Researcher: How does a small binder cover a hydrophobic helix face with polar groups set into it, while also satisfying a charged loop nearby? That is the problem posed by this DUF2787 domain-containing protein from Alteromonadales.

The target: MMTVSTSLPLPVSEQFASLLAEQLKNVTSNAVTLNFRDESYDAESGGFRPVEIRLERHLSQWHIQYITEFCYVGIGPFAELTKSLDFDFSCGIFQSIIGECAIEKGAGMYVVWEPNFLSYWQEMEAFSLTICSD

The starting minibinder: NNAADTGDPAEMRELAEEFLEEAREKGIDTDDPKELSKAQREFAKEQGMNPKAIPEFATEFMFLLV

Modelled complex:
């Protein structure tokens, strides 16, 4: 089973990397997008925010390109899914509602974000996962 | 109407502020993100928070830290 690299400017845990590697074990392409969706999530009743993770395979190892969380913004039927947090390793940028900065400046938020995401994914089983290969 | 039931951002911000105050009183190291993240999830349980409101609470909490 191929591994997911944790050699990144943010403290991506070995637990998270191992869980991602398990999802990717049967993938034959060199680029994938993982979409984590709570199908009951909507602008009015809330729920678990969608997460998209992009990975690319190089030299028999997976490398995370970005982790993006979305939320609804707007009024009622006109609410649109919008990026709320974006950890972009390929560009070296962290983006949030307050702006963008060098990705290393996002570490304080990342260290709270990841344990919460893993709890939603693994403990609460809040997500349906879709794997899209290039 | 219980704030934990609605996921309203203003109400979740108030709960997040209450959590941080409680964490400080209990001696939780607010500079230790892992301990603080665990305590935040435990606080949500104690409030009886609707699962659908948990992500908004966590988001408001994350922005109080920055």
């Amino acid at each position: 089973m191929m591994t997911v690299s944790t050699s990144l400017p943010l403290p991506v845990s070995e637990q998270f990397a191992s869980l991602l590697a398990e999802q990717l074990k049967n993938v034959t392409s060199n680029a994938v997008t993982l979409n984590f969706r709570d199908e009951s999530y909507d602008a009015e009743s809330g729920g678990f925010r969608p997460v998209e993770i992009r990975l690319e395979r190089h030299l028999s190892q997976w490398h995370i390109q970005y982790i993006t969380e979305f939320c609804y913004v707007g009024i009622g039927p006109f609410a649109e899914l919008t990026k709320s947090l974006d950890f972009d390793f390929s560009c070296g940028i962290f983006q949030s509602i307050i702006g963008e900065c060098a990705i290393e400046k996002g570490a304080g938020m990342y260290v709270v974000w990841e344990p919460n995401f893993l709890s939603y994914w693994q403990e609460m089983e809040a997500f349906s996962l879709t794997i899209c290969s290039d | 109407n219980n704030a934990a039931d609605t996921g309203d951002p203003a109400e979740m911000r108030e709960l997040a502020e209450e959590f941080l105050e409680e964490a400080r009183e209990k001696g939780i190291d607010t500079d230790d993100p892992k301990e603080l993240s665990k305590a935040q999830r435990e606080f949500a349980k104690e409030q009886g928070m609707n699962p659908k409101a948990i992500p908004e609470f966590a988001t408001e909490f994350m922005f109080l830290l920055v």

Modeller: Every gain, loss and neutral effect here is a computational estimate, as is every structure. Initially, binder helix 2 meets the target helix around N116. Binder helix 3 reaches from the target loop carrying G47 and R49 to the hydrophobic patch at target M109, V112 and W113.

Researcher: What do the binder edits R41P and F61S do together?

Modeller: The mutant ranks lower, so the start remains the working design. In helix 2, arginine hydrogen-bonds to target N116 and touches S119; proline meets only target M124 and may strain the helix. In helix 3, serine loses phenylalanine's contact with target V112. Either edit could be responsible.

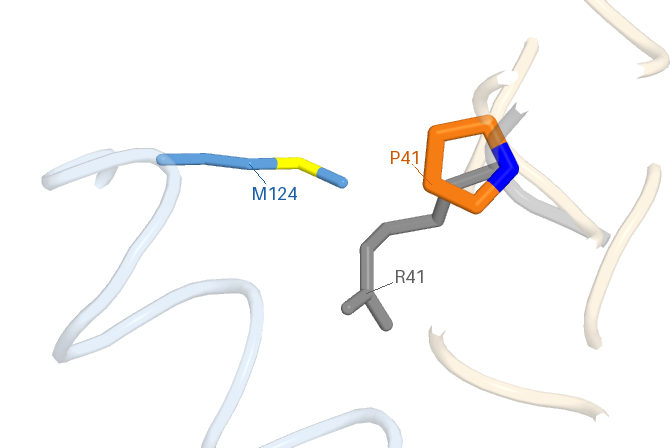
R41P near target M124, with the old binder laid onto the new pose, the old side chain gray, the new orange and the target blue. Only one of the repeated predictions is pictured each time, with dashes for its possible hydrogen bonds; the discussion ignores those that don't recur across predictions.

Researcher: And Q40Y?

Modeller: It is predicted to be very damaging. This helix 2 glutamine hydrogen-bonds to target N116. The mutant cannot be placed reliably, so its contacts offer no explanation.

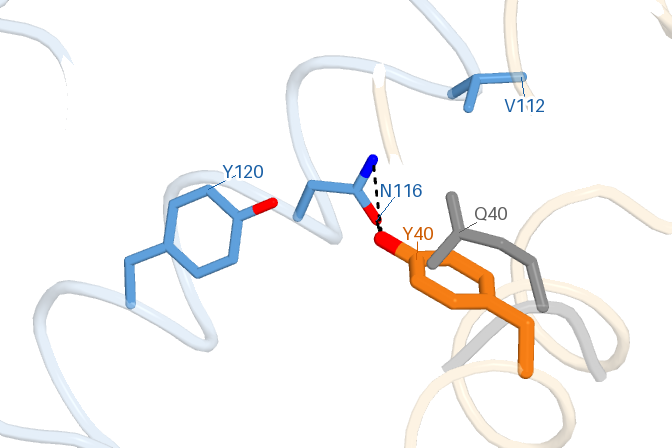
Q40Y with target V112, N116 and Y120.

Researcher: What about S37N with R41F?

Modeller: This mutant ranks higher and becomes the working design. In helix 2, asparagine keeps serine's hydrogen bond to target N116, adds one to S119 and touches P115. Phenylalanine gives up arginine's bond to target N116 but lies against S119, Y120 and M124. A ring plausibly suits that largely hydrophobic surface, though neither edit is isolated.

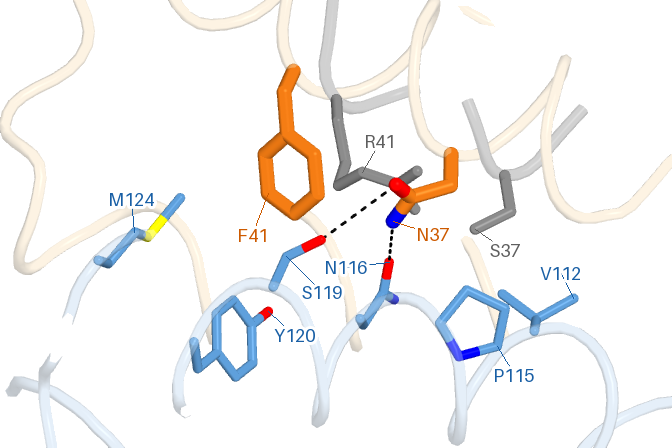
S37N and R41F with target P115, N116, S119, Y120 and M124.

Researcher: How does K52R with T59S fare?

Modeller: The pair is predicted to strengthen binding, and both helix 3 edits carry forward. Lysine hydrogen-bonds to target S45 and the S40 backbone. Arginine bonds to the target backbone at S40 and G46 and forms a salt bridge with D38, perhaps because its broad guanidinium can span several acceptors. Serine hydrogen-bonds to target R49, which threonine only rests against in the preceding design. Either edit may contribute.

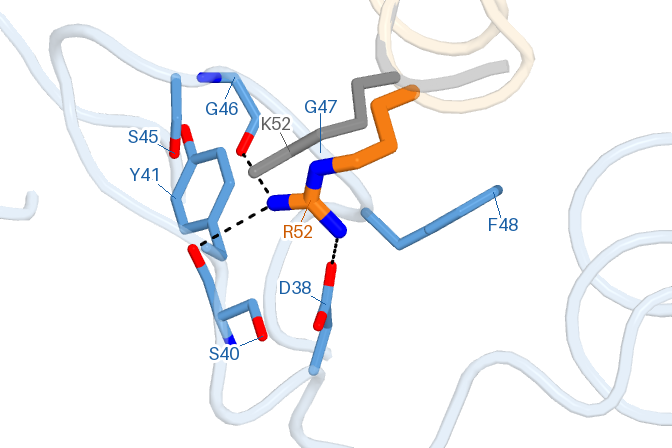
K52R with target D38, S40, S45, G46 and G47.

Researcher: And F63Y?

Modeller: It is predicted to be advantageous and joins the working design. Either ring, near the end of helix 3, covers target S96, I97, I98 and M109. Binder L36 also gains contact with target V112. The hydroxyl may suit a partly exposed edge, but the local contacts don't explain the gain.

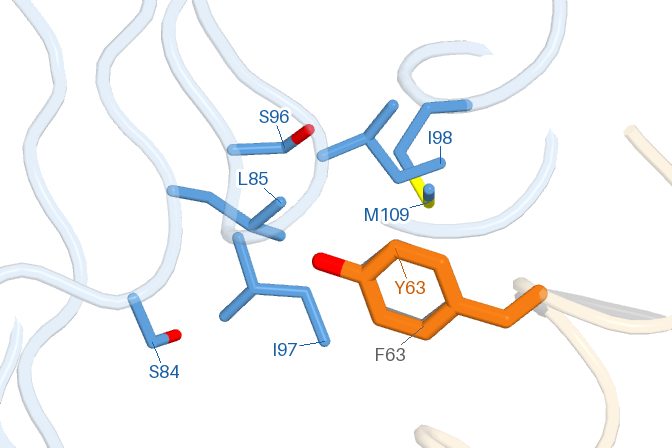
F63Y with target S96, I97, I98 and M109.

Researcher: What happens with R52L?

Modeller: It ranks far lower. No dependable pose emerges, but leucine cannot supply arginine's salt bridge to target D38 or its side-chain hydrogen bonds, which is a likely cause.

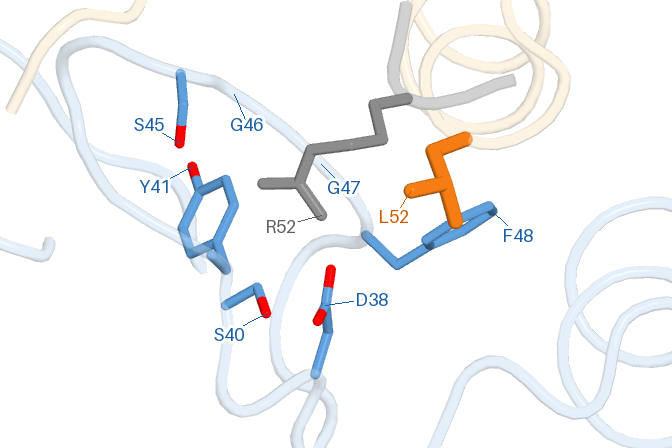
R52L laid onto the earlier design's pose, near target D38, S40 and G46.

Researcher: What about T6N with P33Y?

Modeller: The mutant is predicted to bind more weakly. Binder T6, in a loop, only grazes target E44, and asparagine finds no lasting partner. In helix 2, tyrosine extends proline's contact with target V111 to V112, while binder L36 loses V112. The ring may simply displace a useful neighbour.

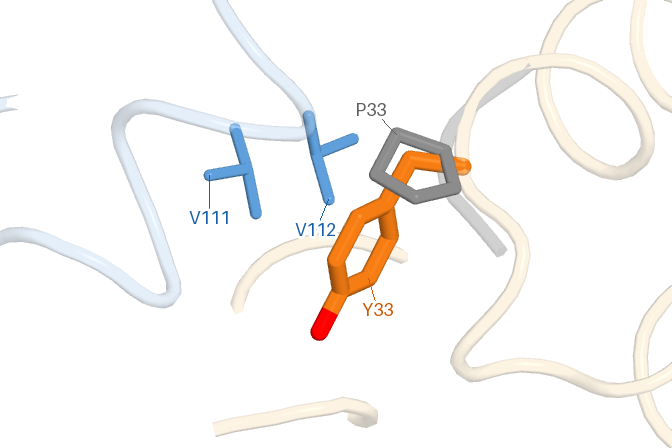
P33Y with target V111 and V112.

Researcher: And N37Q with R52S?

Modeller: Together they are predicted to weaken binding greatly. Glutamine hydrogen-bonds to the backbone of target P115 in place of N116. Serine bonds to the target backbone at S45 but loses arginine's links to D38, S40 and G46. Both changes could matter.

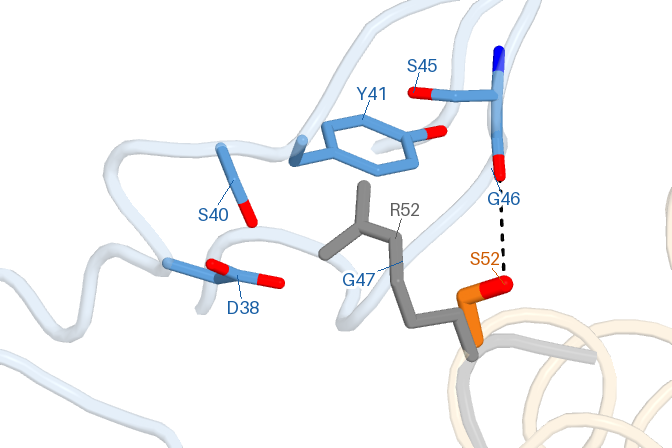
R52S with target D38, S40, S45 and G46.

Researcher: How about P55V with V66N?

Modeller: This mutant ranks much lower. In helix 3, proline sits against target F48 and Y120, whereas valine meets F48 and R49. At the binder's tail, asparagine keeps valine's contact with target M109 and adds a bond to the G108 backbone. Binder R52 loses its salt bridge to target D38, so the cost may be partly indirect.

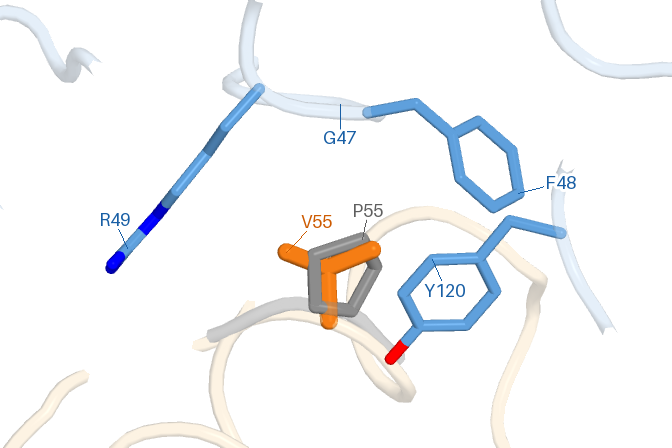
P55V with target F48, R49 and Y120.

Researcher: What do T6E and A58Q do?

Modeller: They are predicted to be strongly damaging. Glutamate loses threonine's faint contact with target E44. Alanine, in helix 3, scarcely reaches target N116 and Y120, and glutamine hydrogen-bonds to both. However, binder N37 and Q40 lose their bonds to target N116, and binder I54 leaves target Y120. Glutamine seems to compete for partners that are already engaged.

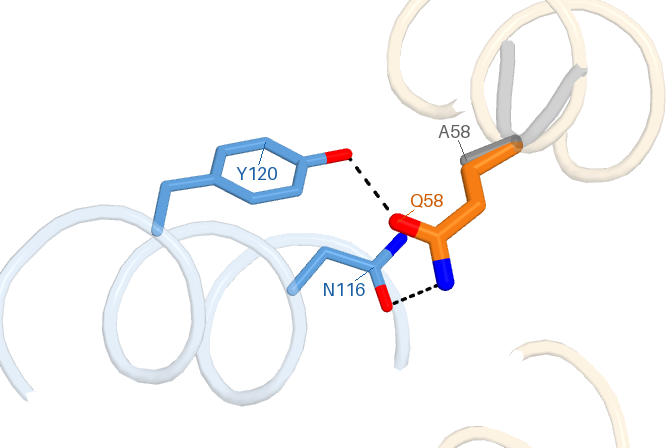
A58Q with target N116 and Y120.

Researcher: And D5N with Q40S?

Modeller: Much weaker binding is predicted. Binder loop position 5 has no stable contact before or after. Serine at binder position 40 loses glutamine's bond to target N116, probably for lack of reach. The pose shifts, and a new salt bridge from binder K34 to target E123 apparently fails to compensate.

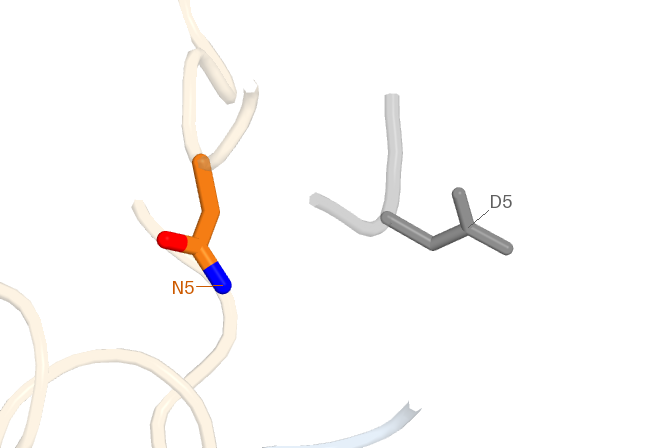
D5N, with the old binder laid onto the new pose and no target residue close enough to draw.

Researcher: What about D5Y?

Modeller: It is predicted to be tolerated, ranking about level, and the working design keeps D5. Tyrosine touches target S45 where aspartate has no regular partner, but that contact seems to add little.

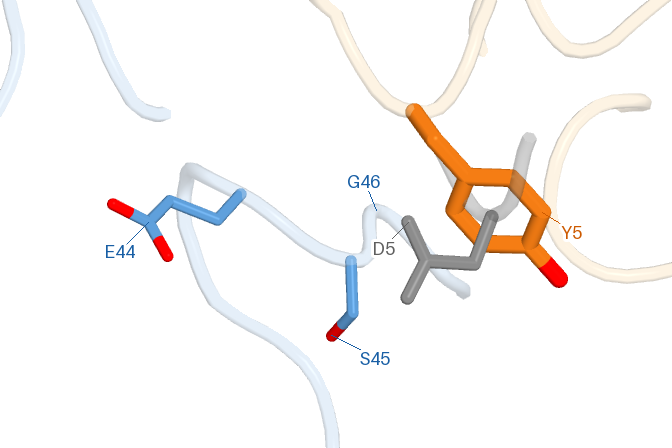
D5Y near target E44, S45 and G46, with the old binder laid onto the new pose.

Researcher: How does R52L with Y63R fare?

Modeller: It ranks far below the working design. Leucine retains the main-chain bond to target G47 but none of arginine's polar side-chain links. Arginine at binder position 63 only brushes target I97, leaving the mostly hydrophobic patch that tyrosine covers. Each side chain appears mismatched to its surroundings.

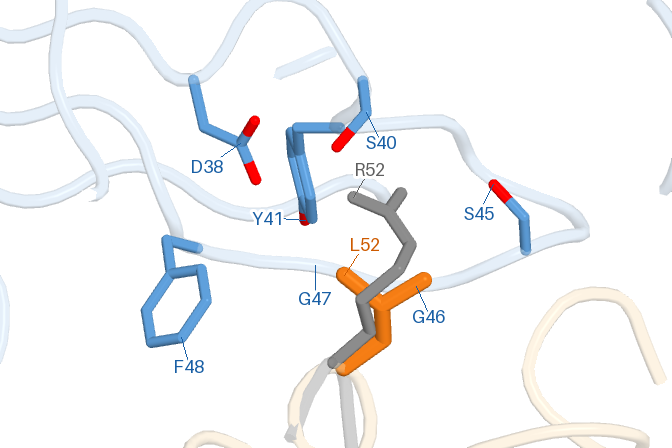
R52L with target D38, S40, G46 and G47.

Researcher: And T6S with P33W?

Modeller: The pair is predicted to weaken binding. Serine trades a glancing contact with target E44 for one with S45. Tryptophan, like tyrosine before it, reaches beyond target V111 to V112 as binder L36 loses that contact, again suggesting crowding.

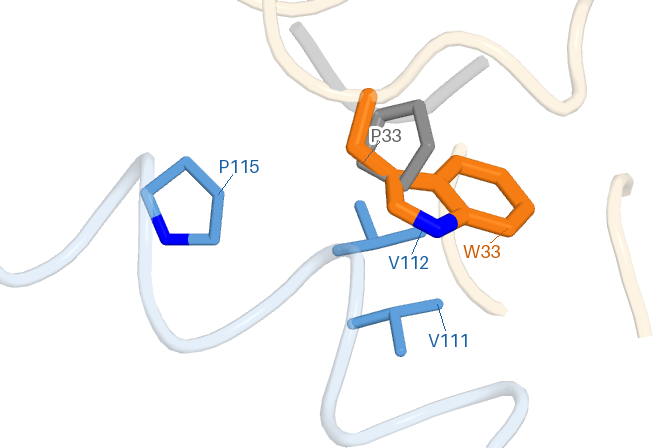
P33W with target V111, V112 and P115.

Researcher: What does Q40Y do in the current working design?

Modeller: It is predicted to be very damaging here too. Tyrosine hydrogen-bonds to target N116, as glutamine does, and also presses against it, while binder L36 loses target V112. Bulk may be the trouble, though the contacts hardly explain so large a drop.

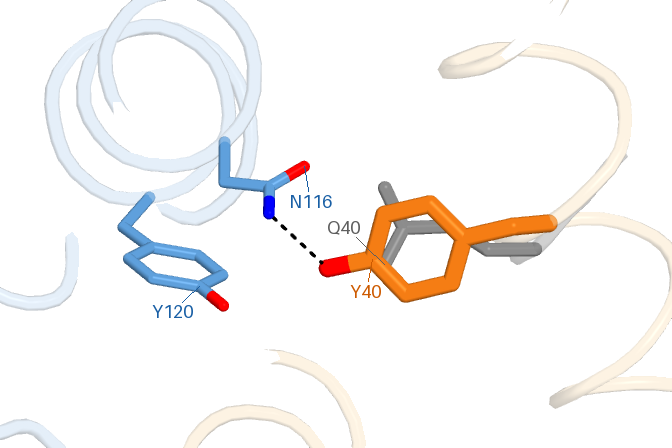
Q40Y with target N116 and Y120.

Researcher: What about N37R with R52H?

Modeller: That mutant ranks far lower, with no trustworthy pose to interpret. Arginine may be too long to replace asparagine beside target P115 and N116. Histidine, shorter than arginine and mostly neutral, is probably a poor partner for target D38.

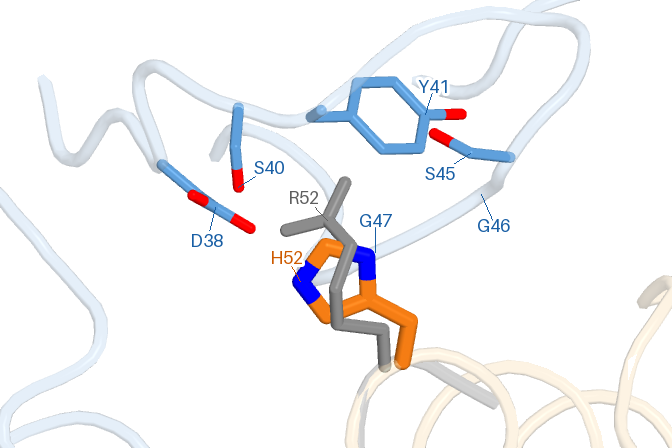
R52H with target D38, S40, G46 and G47.

Researcher: Which design comes out best overall?

Modeller: The one carrying S37N, R41F, K52R, T59S and F63Y. It ranks far above the start, and its interface is predicted with confidence.

Its sequence: NNAADTGDPAEMRELAEEFLEEAREKGIDTDDPKELNKAQFEFAKEQGMNPRAIPEFASEFMYLLV

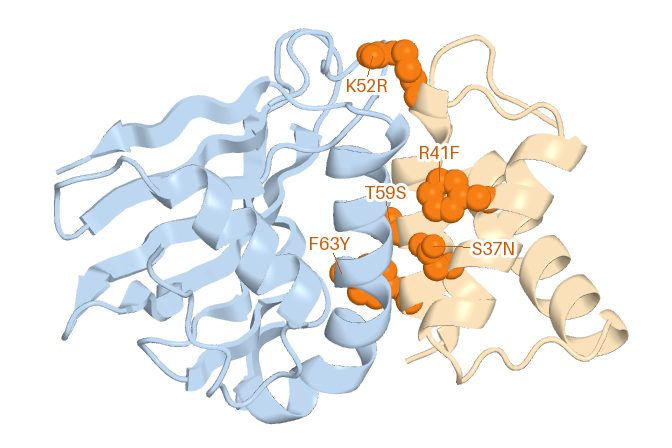
The final complex, with the target pale blue, the binder pale orange and side chains that differ from the start as orange spheres.

Researcher: So what does this target want from a binder?

Modeller: At the charged loop, the predictions favor binder R52, whose guanidinium engages target D38 and the nearby backbone, with binder E56 and S59 partnering target R49. Around target N116, they favor the amides of binder N37 and Q40.

For packing, the favored design sets aromatic binder F41 on target Y120 and M124, and binder Y63 on target I97, I98 and M109. Binder L36, F61, M62 and V66 cover the patch at target M109, V112 and W113, while binder I54 and P55 meet target Y120.

The predictions argue against short or uncharged residues at binder position 52, large rings at 33 or 40, a charge at 63, and a long polar side chain at 58, although much of that evidence comes from paired edits. They also caution against adding a contact that displaces existing ones.